# Side-chain replacements in a nanobody against a Desmospora iron-sulfur cluster assembly protein

The site on this Desmospora iron-sulfur cluster assembly protein mixes acidic and nonpolar side chains across strands, loops and a helix. A binder must cover the nonpolar surface while accommodating the charges beside it. All structures and outcomes described here came from model predictions rather than experiments.

Target sequence: MEVIIEPNTHQRLMECRPTTDAALRLAALHEGCGCGATLLYEMNWDLPQPDDLRQEVGSITVVVDRESALYFDSTLQVEHLPDANGFSLKSANQIYLSNTAL

Starting nanobody: QVQLVESGGGLVQAGGSLRLSCAASGRTSSIYAMGWFRQAQGKEREFVATIRILSGRTYYTNSVKGRFTISRDDATNTVYLQMNSLKPEDTAIYYCAAATRGNSYPELLEEKVDYWGQGTQVTVSS

In silico complex, binder last:
């Protein structure tokens, strides 16, 4: 899995990162009873975990747990949306998050 | 290794408010999330609310959305549950919970909680 972060987006992520140890977690969570019908996608600051898949993008560590990785395409893009005051997460095939605050 | 101490429980009339506190002490640096569960007499313990420590994201069980607010004081490792518009069905023992790892769900899962408080009784009279 590869995560692409352009320089301007990288700068905005650095500005809102709560601590230097924080990683950017990409997650696909089961909504409700876990019946598998709906996923809740998230992008959050989190502490790295031992079994995470990790990628360093400049000074940002991106982490994905192994279960969530099954729900993401191989190449992902994180973008800052200045007008929306948030960030998006998408691939060539899918928008996972159209706008989320960090 | 981590100790959780709840406070703020008590007796309140329906429509009233209470604020619960949970102070975490010990090796708190690896706590992923803190939250609250509750157990009414004769029922299974159920998830109420959680806050992710680093991101500040919150999640609530449906029956408390709009009435309860979970928050955290960054400086003191203390989590609060502001309970407004209380109903008799909110009567329960409320437990503070902490987890050191995430799971595949937005809420805390009882089986994934690493640390529990002793519980504090909330009683809402009609």
């Amino acid at each position: 899995m590869e995560v692409i972060i352009e320089p301007n987006t990288h700068q905005r992520l650095m500005e809102c990162r709560p601590t230097t140890d924080a990683a950017l977690r990409l997650a696909a969570l089961h909504e409700g009873c876990g019946c598998g019908a709906t996923l809740l996608y998230e992008m959050n600051w989190d502490l790295p975990q031992p079994d995470d898949l990790r990628q360093e993008v400049g000074s940002i560590t991106v982490v994905v747990d192994r279960e969530s990785a099954l729900y993401f395409d191989s190449t992902l893009q994180v973008e800052h949306l200045p007008d929306a005051n948030g960030f998006s997460l998408k691939s060539a095939n899918q928008i996972y998050l159209s706008n989320t605050a960090l | 290794q981590v100790q959780l101490v709840e406070s703020g429980g008590g007796l309140v009339q329906a429509g009233g408010s209470l604020r619960l506190s949970c102070a975490a002490s010990g090796r708190t640096s690896s706590i992923y999330a803190m939250g609250w569960f509750r157990q009414a007499q004769g029922k299974e313990r159920e998830f109420v609310a959680t806050i992710r420590i680093l991101s500040g994201r919150t999640y609530y069980t449906n029956s408390v959305k709009g009435r309860f607010t979970i928050s955290r004081d960054d400086a003191t490792n203390t989590v609060y549950l502001q309970m407004n518009s209380l109903k008799p069905e909110d009567t329960a023992i409320y437990y503070c919970a902490a987890a050191t790892r995430g799971n595949s769900y937005p809420e805390l899962l009882e089986e994934k909680v690493d640390y529990w408080g002793q519980g504090t009784q909330v009683t809402v009279s009609s």

Numbering is sequential along each chain, not an antibody scheme. Replacements are always in the binder, and each trial was compared with the current lead, initially the starting nanobody.

## The CDR3 flank and the CDR2 polar contacts

Trial 1 made the replacement E107->S in CDR3, where the glutamate had no steady target contact. With it, predicted affinity fell sharply. The complex could not be modeled reliably, a result the starting contacts did not explain.

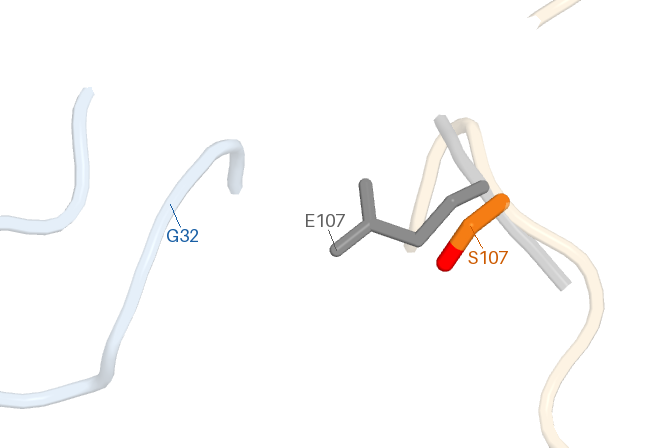
E107->S near target G32, with the old side chain gray, the new one orange and target residues blue. These views use one predicted model apiece and draw its polar contacts as dashes; the text counts only contacts that most of the models share.

Trial 2 combined R57->S and R101->Y. In CDR2, R57 had hydrogen-bonded to target N44, T100 and the A101 backbone, while R101 in CDR3 had bonded to target Q49 and touched P50. Modeling suggested that the binder lost much of its affinity. No dependable pose emerged, and the loss of either arginine could have been responsible.

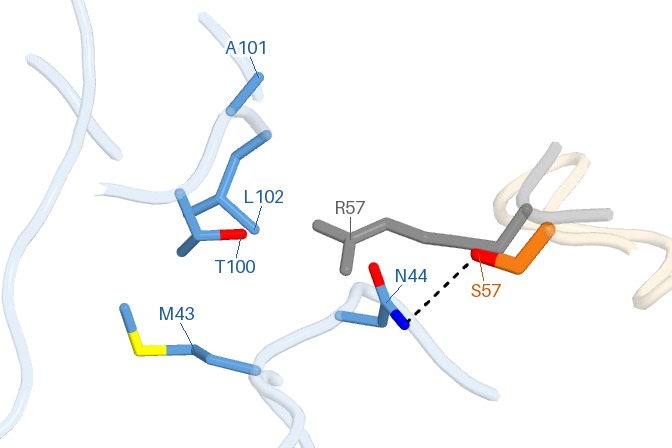
R57->S with target N44, T100 and A101.

Trial 3 combined S55->W, S104->Q and Y105->L. S55 had rested against target N44, S104 had hydrogen-bonded to target E67 and the H30 backbone, and Y105 had lain against H30. The set yielded a much looser predicted binder. Its placement was uncertain, and no single replacement could be blamed.

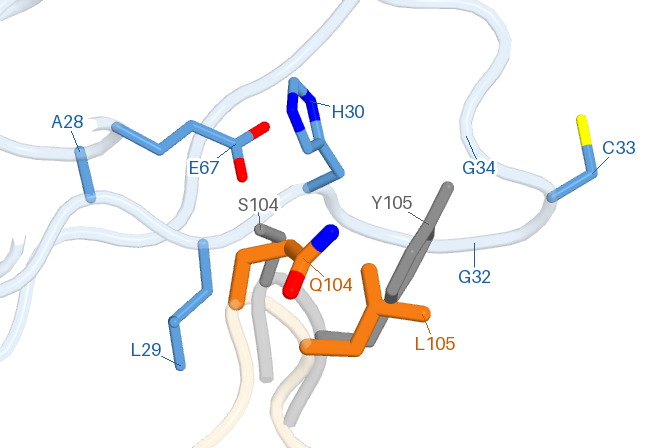
S104->Q and Y105->L overlaid on the lead's pose, with target H30 and E67.

Trial 4 examined R57->D alone, at the arginine that bonded to target N44, T100 and A101. The prediction was greatly reduced binding, with no reliable pose. Aspartate is short and cannot donate those hydrogen bonds, and its charge probably suited this acidic surface poorly.

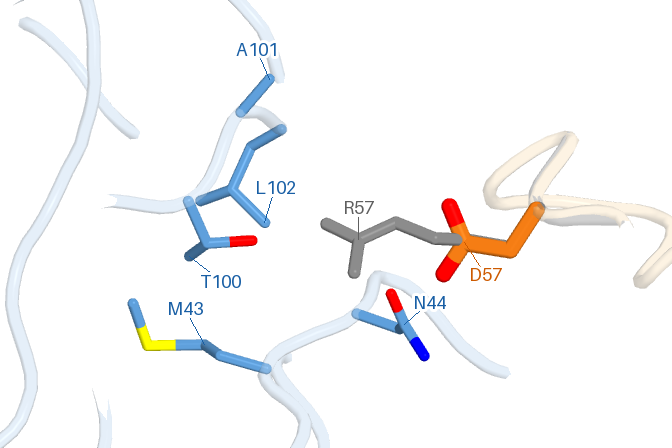
R57->D overlaid on the lead's pose, with target N44, T100 and A101.

## The patch around target W45 and the center of CDR3

Trial 5 combined L54->I, R101->K and S104->N. L54 had covered target P18, A22, W45, D46 and L47, R101 had bonded to Q49, and S104 to H30 and E67. Introducing these left predicted binding about the same, and the lead was retained. I54 no longer reached target P18 or A22, and K101 only grazed Q49. N104 kept the backbone bond and added one to target D65, perhaps offsetting those losses.

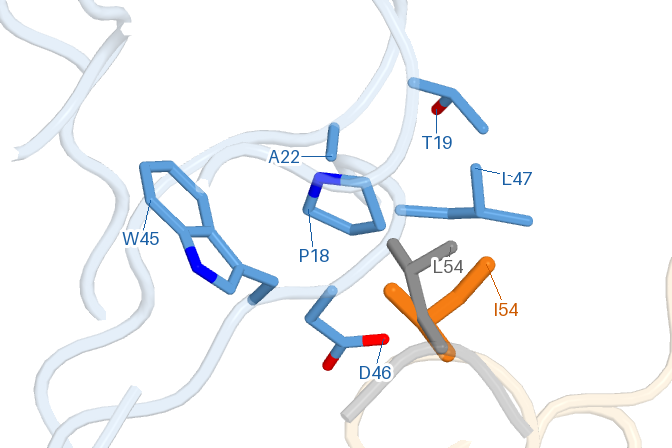
L54->I with target P18, A22, W45 and L47.

Trial 6 paired L54->Y, on the patch around target W45, with R101->Y, at the contact with target Q49 and P50. With both, computed affinity fell steeply and the pose became unreliable. R101->Y had also featured in trial 2, making it a suspect, although it was never tested alone.

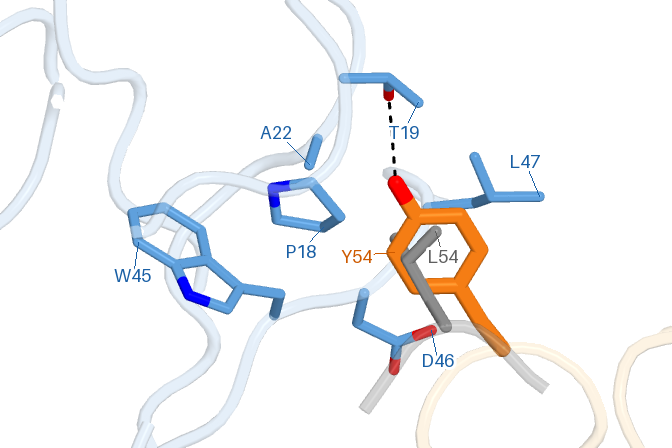
L54->Y with target P18, A22, W45 and L47.

Trial 7 paired S55->G and S104->V, replacing the serines that met target N44 and target H30 and E67, respectively. Modeling suggested a large loss of affinity and gave no trustworthy pose. Valine's branching close to the backbone may have disturbed the bond to H30.

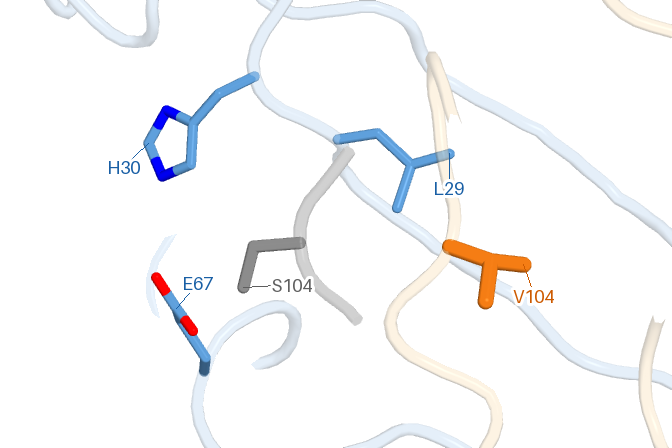
S104->V overlaid on the lead's pose, with target L29, H30 and E67.

Trial 8 combined S55->G, G102->Y and P106->A. S55 had touched target N44, G102 had no steady partner, and P106 had rested on target L29 and L40. The set yielded a tighter predicted binder, which became the current lead. Y102 lay against target R25, Q49 and D65 and hydrogen-bonded to D65. A106, which has the backbone NH that proline lacks, gained a backbone bond to target H30, while G55 made only slight contact. Either new bond could have contributed. The tolerance of G55 here also pointed toward V104 as the problem in trial 7.

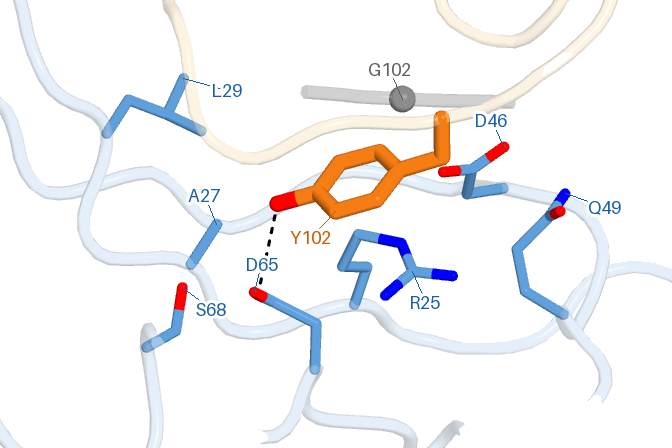
G102->Y with target R25, Q49 and D65.

Trial 9 examined L54->F alone, where leucine covered target P18, A22 and W45 through L47. The prediction was enhanced binding, and this variant became the lead. F54 touched the same residues, so its broader ring probably covered the patch more fully. Elsewhere, binder Y59 gained a hydrogen bond to target E31, while binder R57 lost its bond to target T100.

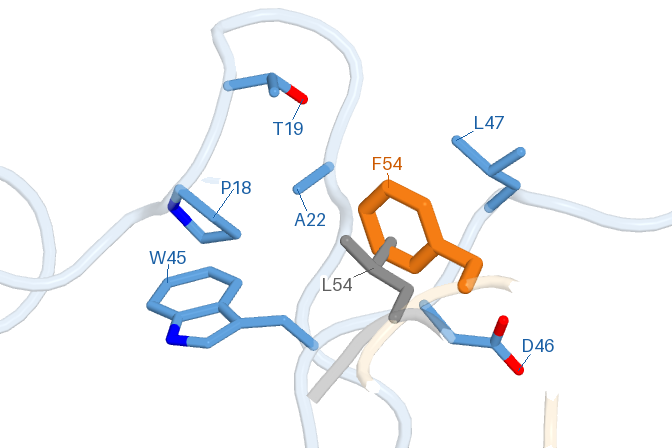
L54->F with target P18, A22, W45, D46 and L47.

Trial 10 combined Y102->P, S104->G and E107->Q. Y102 had engaged target R25, Q49 and D65, S104 had bonded to H30 and E67, and E107 now bonded to the G32 backbone. Introducing them lowered predicted binding. P102 made no steady contact and G104 lost target E67, whereas the backbone bonds to H30 and G32 survived. The lost side-chain contacts were the likely cost.

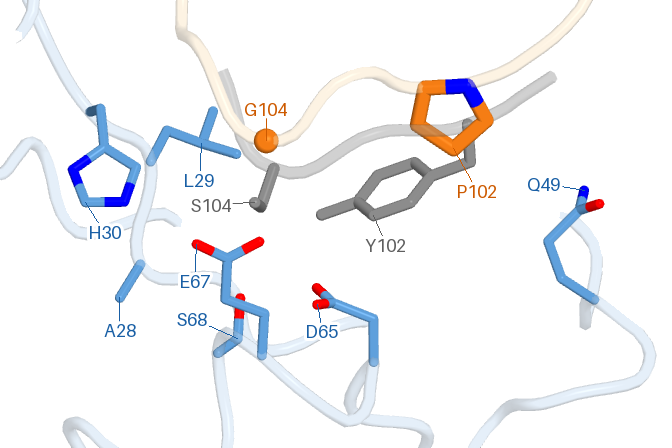
S104->G and Y102->P with target H30, Q49, D65 and E67.

Trial 11 paired F54->D, on the target W45 patch, with Y102->F, at the hydrogen bond to target D65. With these, predicted affinity dropped sharply. D54 touched only target L47, and F102 kept its neighbors but lost the bond. Placing a carboxylate on a largely nonpolar patch beside target D46 was plausibly the greater penalty, though the two were not separated.

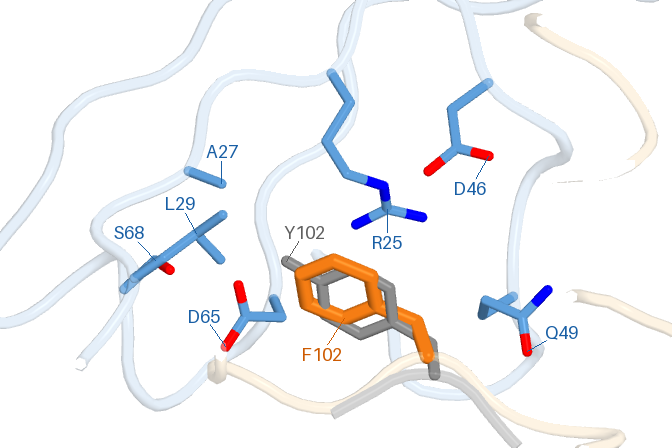
Y102->F with target R25, L29, Q49 and D65.

## The strand around target H30 and its neighbors

Trial 12 paired S104->P and E111->S. S104 had bonded to target E67 and the H30 backbone, while E111 had no steady contact. Modeling suggested that the binder gained affinity, and the variant became the lead. P104 kept the backbone bond and rested against E67 without bonding to it, and S111 remained out of contact. Proline may have stiffened the loop in its bound shape, or removing a negative charge may have helped near an acidic target.

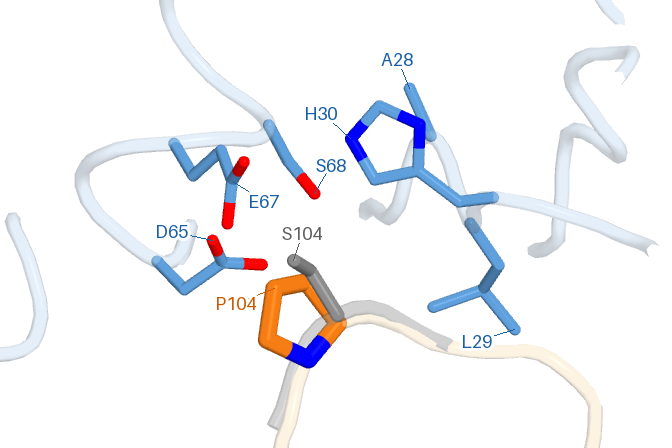
S104->P with target H30, D65 and E67.

Trial 13 paired R52->N and Y105->F. R52 had formed a salt bridge with target D46 while lying near the like-charged R25, and Y105 had rested on target H30. The pair yielded a far looser predicted binder that could not be placed reliably. Asparagine could not maintain the salt bridge, but either replacement might have caused the decline.

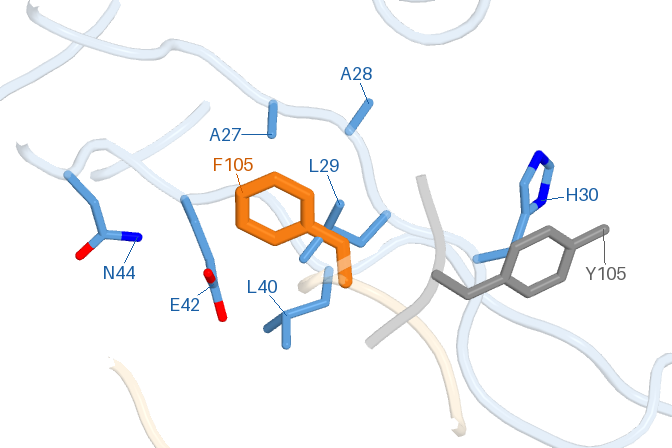
Y105->F overlaid on the lead's pose, with target H30, L40 and E42.

Trial 14 examined Y105->F alone, at the same contact with target H30. The prediction was strongly reduced binding. F105 still lay against H30, but binder R52 lost its salt bridge to target D46. The hydroxyl had no identified target partner, so it may have acted indirectly by holding the loops in place.

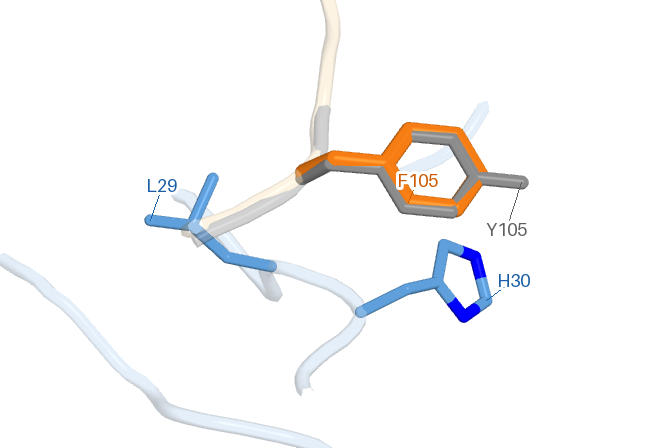
Y105->F with target L29 and H30.

Trial 15 made the reversion F54->L, where the ring touched target A22, W45, D46 and L47. Introducing it lowered predicted binding. L54 kept those contacts and also reached target P18, while binder Y32 in CDR1 lost its hydrogen bond to target D46. As in trial 9, how well the patch was filled seemed to matter more than how many residues were touched.

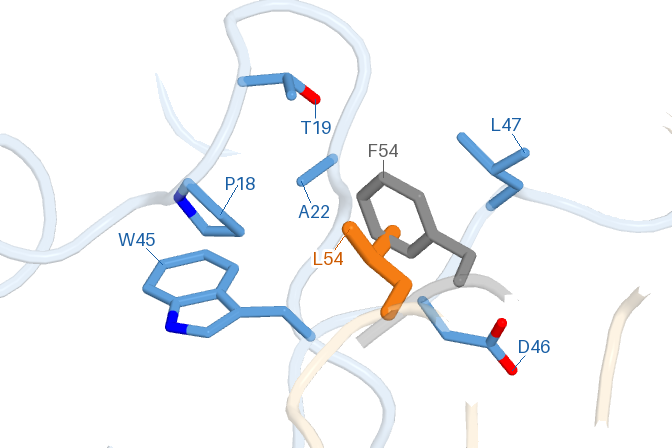
F54->L with target P18, A22, W45, D46 and L47.

Trial 16 combined F54->L, on the target W45 patch, with Y105->A, against target H30. With both, computed affinity fell steeply. L54 stayed on the patch, but A105 only brushed target L29 and H30. The decline exceeded that of F54->L alone, suggesting an added cost from removing the tyrosine.

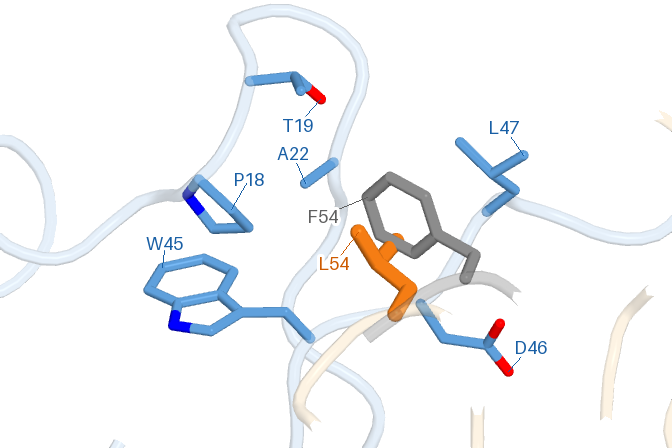
F54->L with target P18, W45, D46 and L47.

Trial 17 paired P104->T and A106->P. Both old residues had backbone bonds to target H30, with P104 also touching E67 and A106 touching E31. Modeling suggested a severe loss of affinity and left the pose unresolved. Proline at 106 lacks an NH to donate, although the starting nanobody had accommodated it. Threonine at 104, branched like valine, may also have distorted the loop.

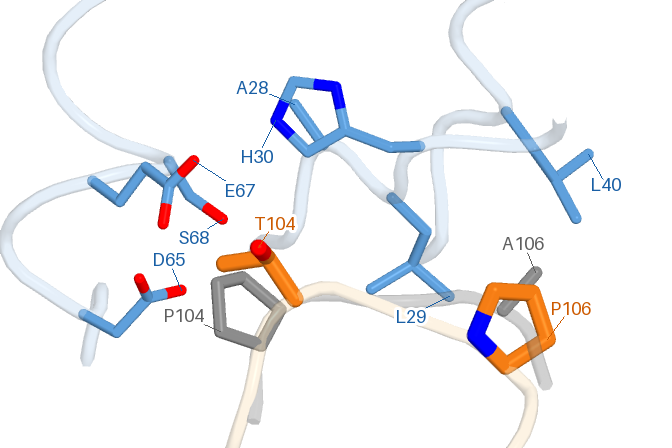
P104->T and A106->P overlaid on the lead's pose, with target L29, H30 and E67.

Trial 18 made P104->F, at the proline that met target H30 and E67. It yielded a much looser predicted binder. F104 kept both contacts and added target D65, so lost contacts were not the explanation. Reduced loop rigidity or a bulky nonpolar ring beside acidic side chains may have been responsible.

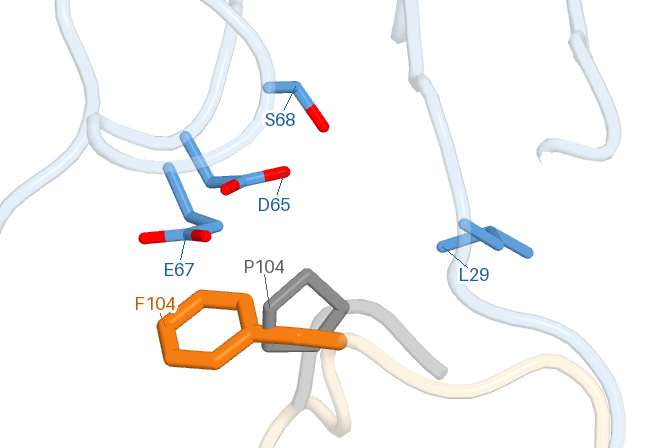
P104->F with target L29, D65 and E67.

## The whole interface

The best design came from trial 12 and carried L54->F, S55->G, G102->Y, S104->P, P106->A and E111->S. Its interface was modeled with confidence, and its predicted binding was far better than that of the starting nanobody.

Final nanobody: QVQLVESGGGLVQAGGSLRLSCAASGRTSSIYAMGWFRQAQGKEREFVATIRIFGGRTYYTNSVKGRFTISRDDATNTVYLQMNSLKPEDTAIYYCAAATRYNPYAELLESKVDYWGQGTQVTVSS

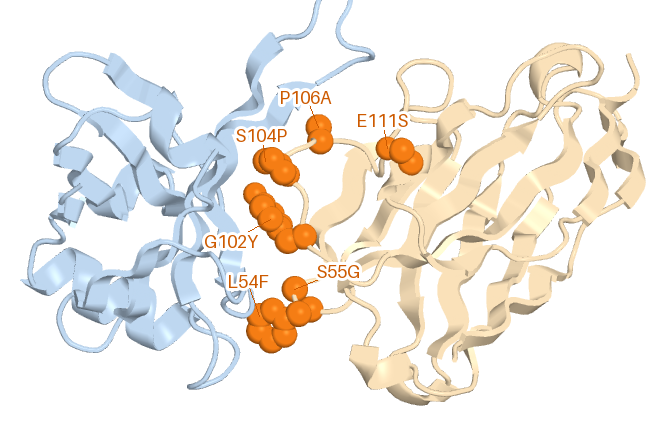
The final complex, with the target pale blue, the binder pale orange and side chains that differ from the start as orange spheres.

The predictions favored a CDR3 that bonded backbone to backbone with target H30, using proline at binder position 104 and alanine at 106, with tyrosine at 105 against the histidine. They also favored phenylalanine at 54 on the target W45 patch and tyrosine at 102 reaching target D65. Of the replacements carried forward, only L54->F was tested alone. Around this core, binder R52 and R57 formed salt bridges with target D46 and E42, binder Y32 and Y59 bonded to target D46 and E31, and binder E107 bonded to the target G32 backbone.

The predictions argued against aspartate at 57, serine at 107, phenylalanine at 104 and any tested replacement of Y105, even removal of its hydroxyl. Aspartate at 54, tyrosine at 101 and valine or threonine at 104 also appeared unfavorable, but only on the evidence of combined replacements.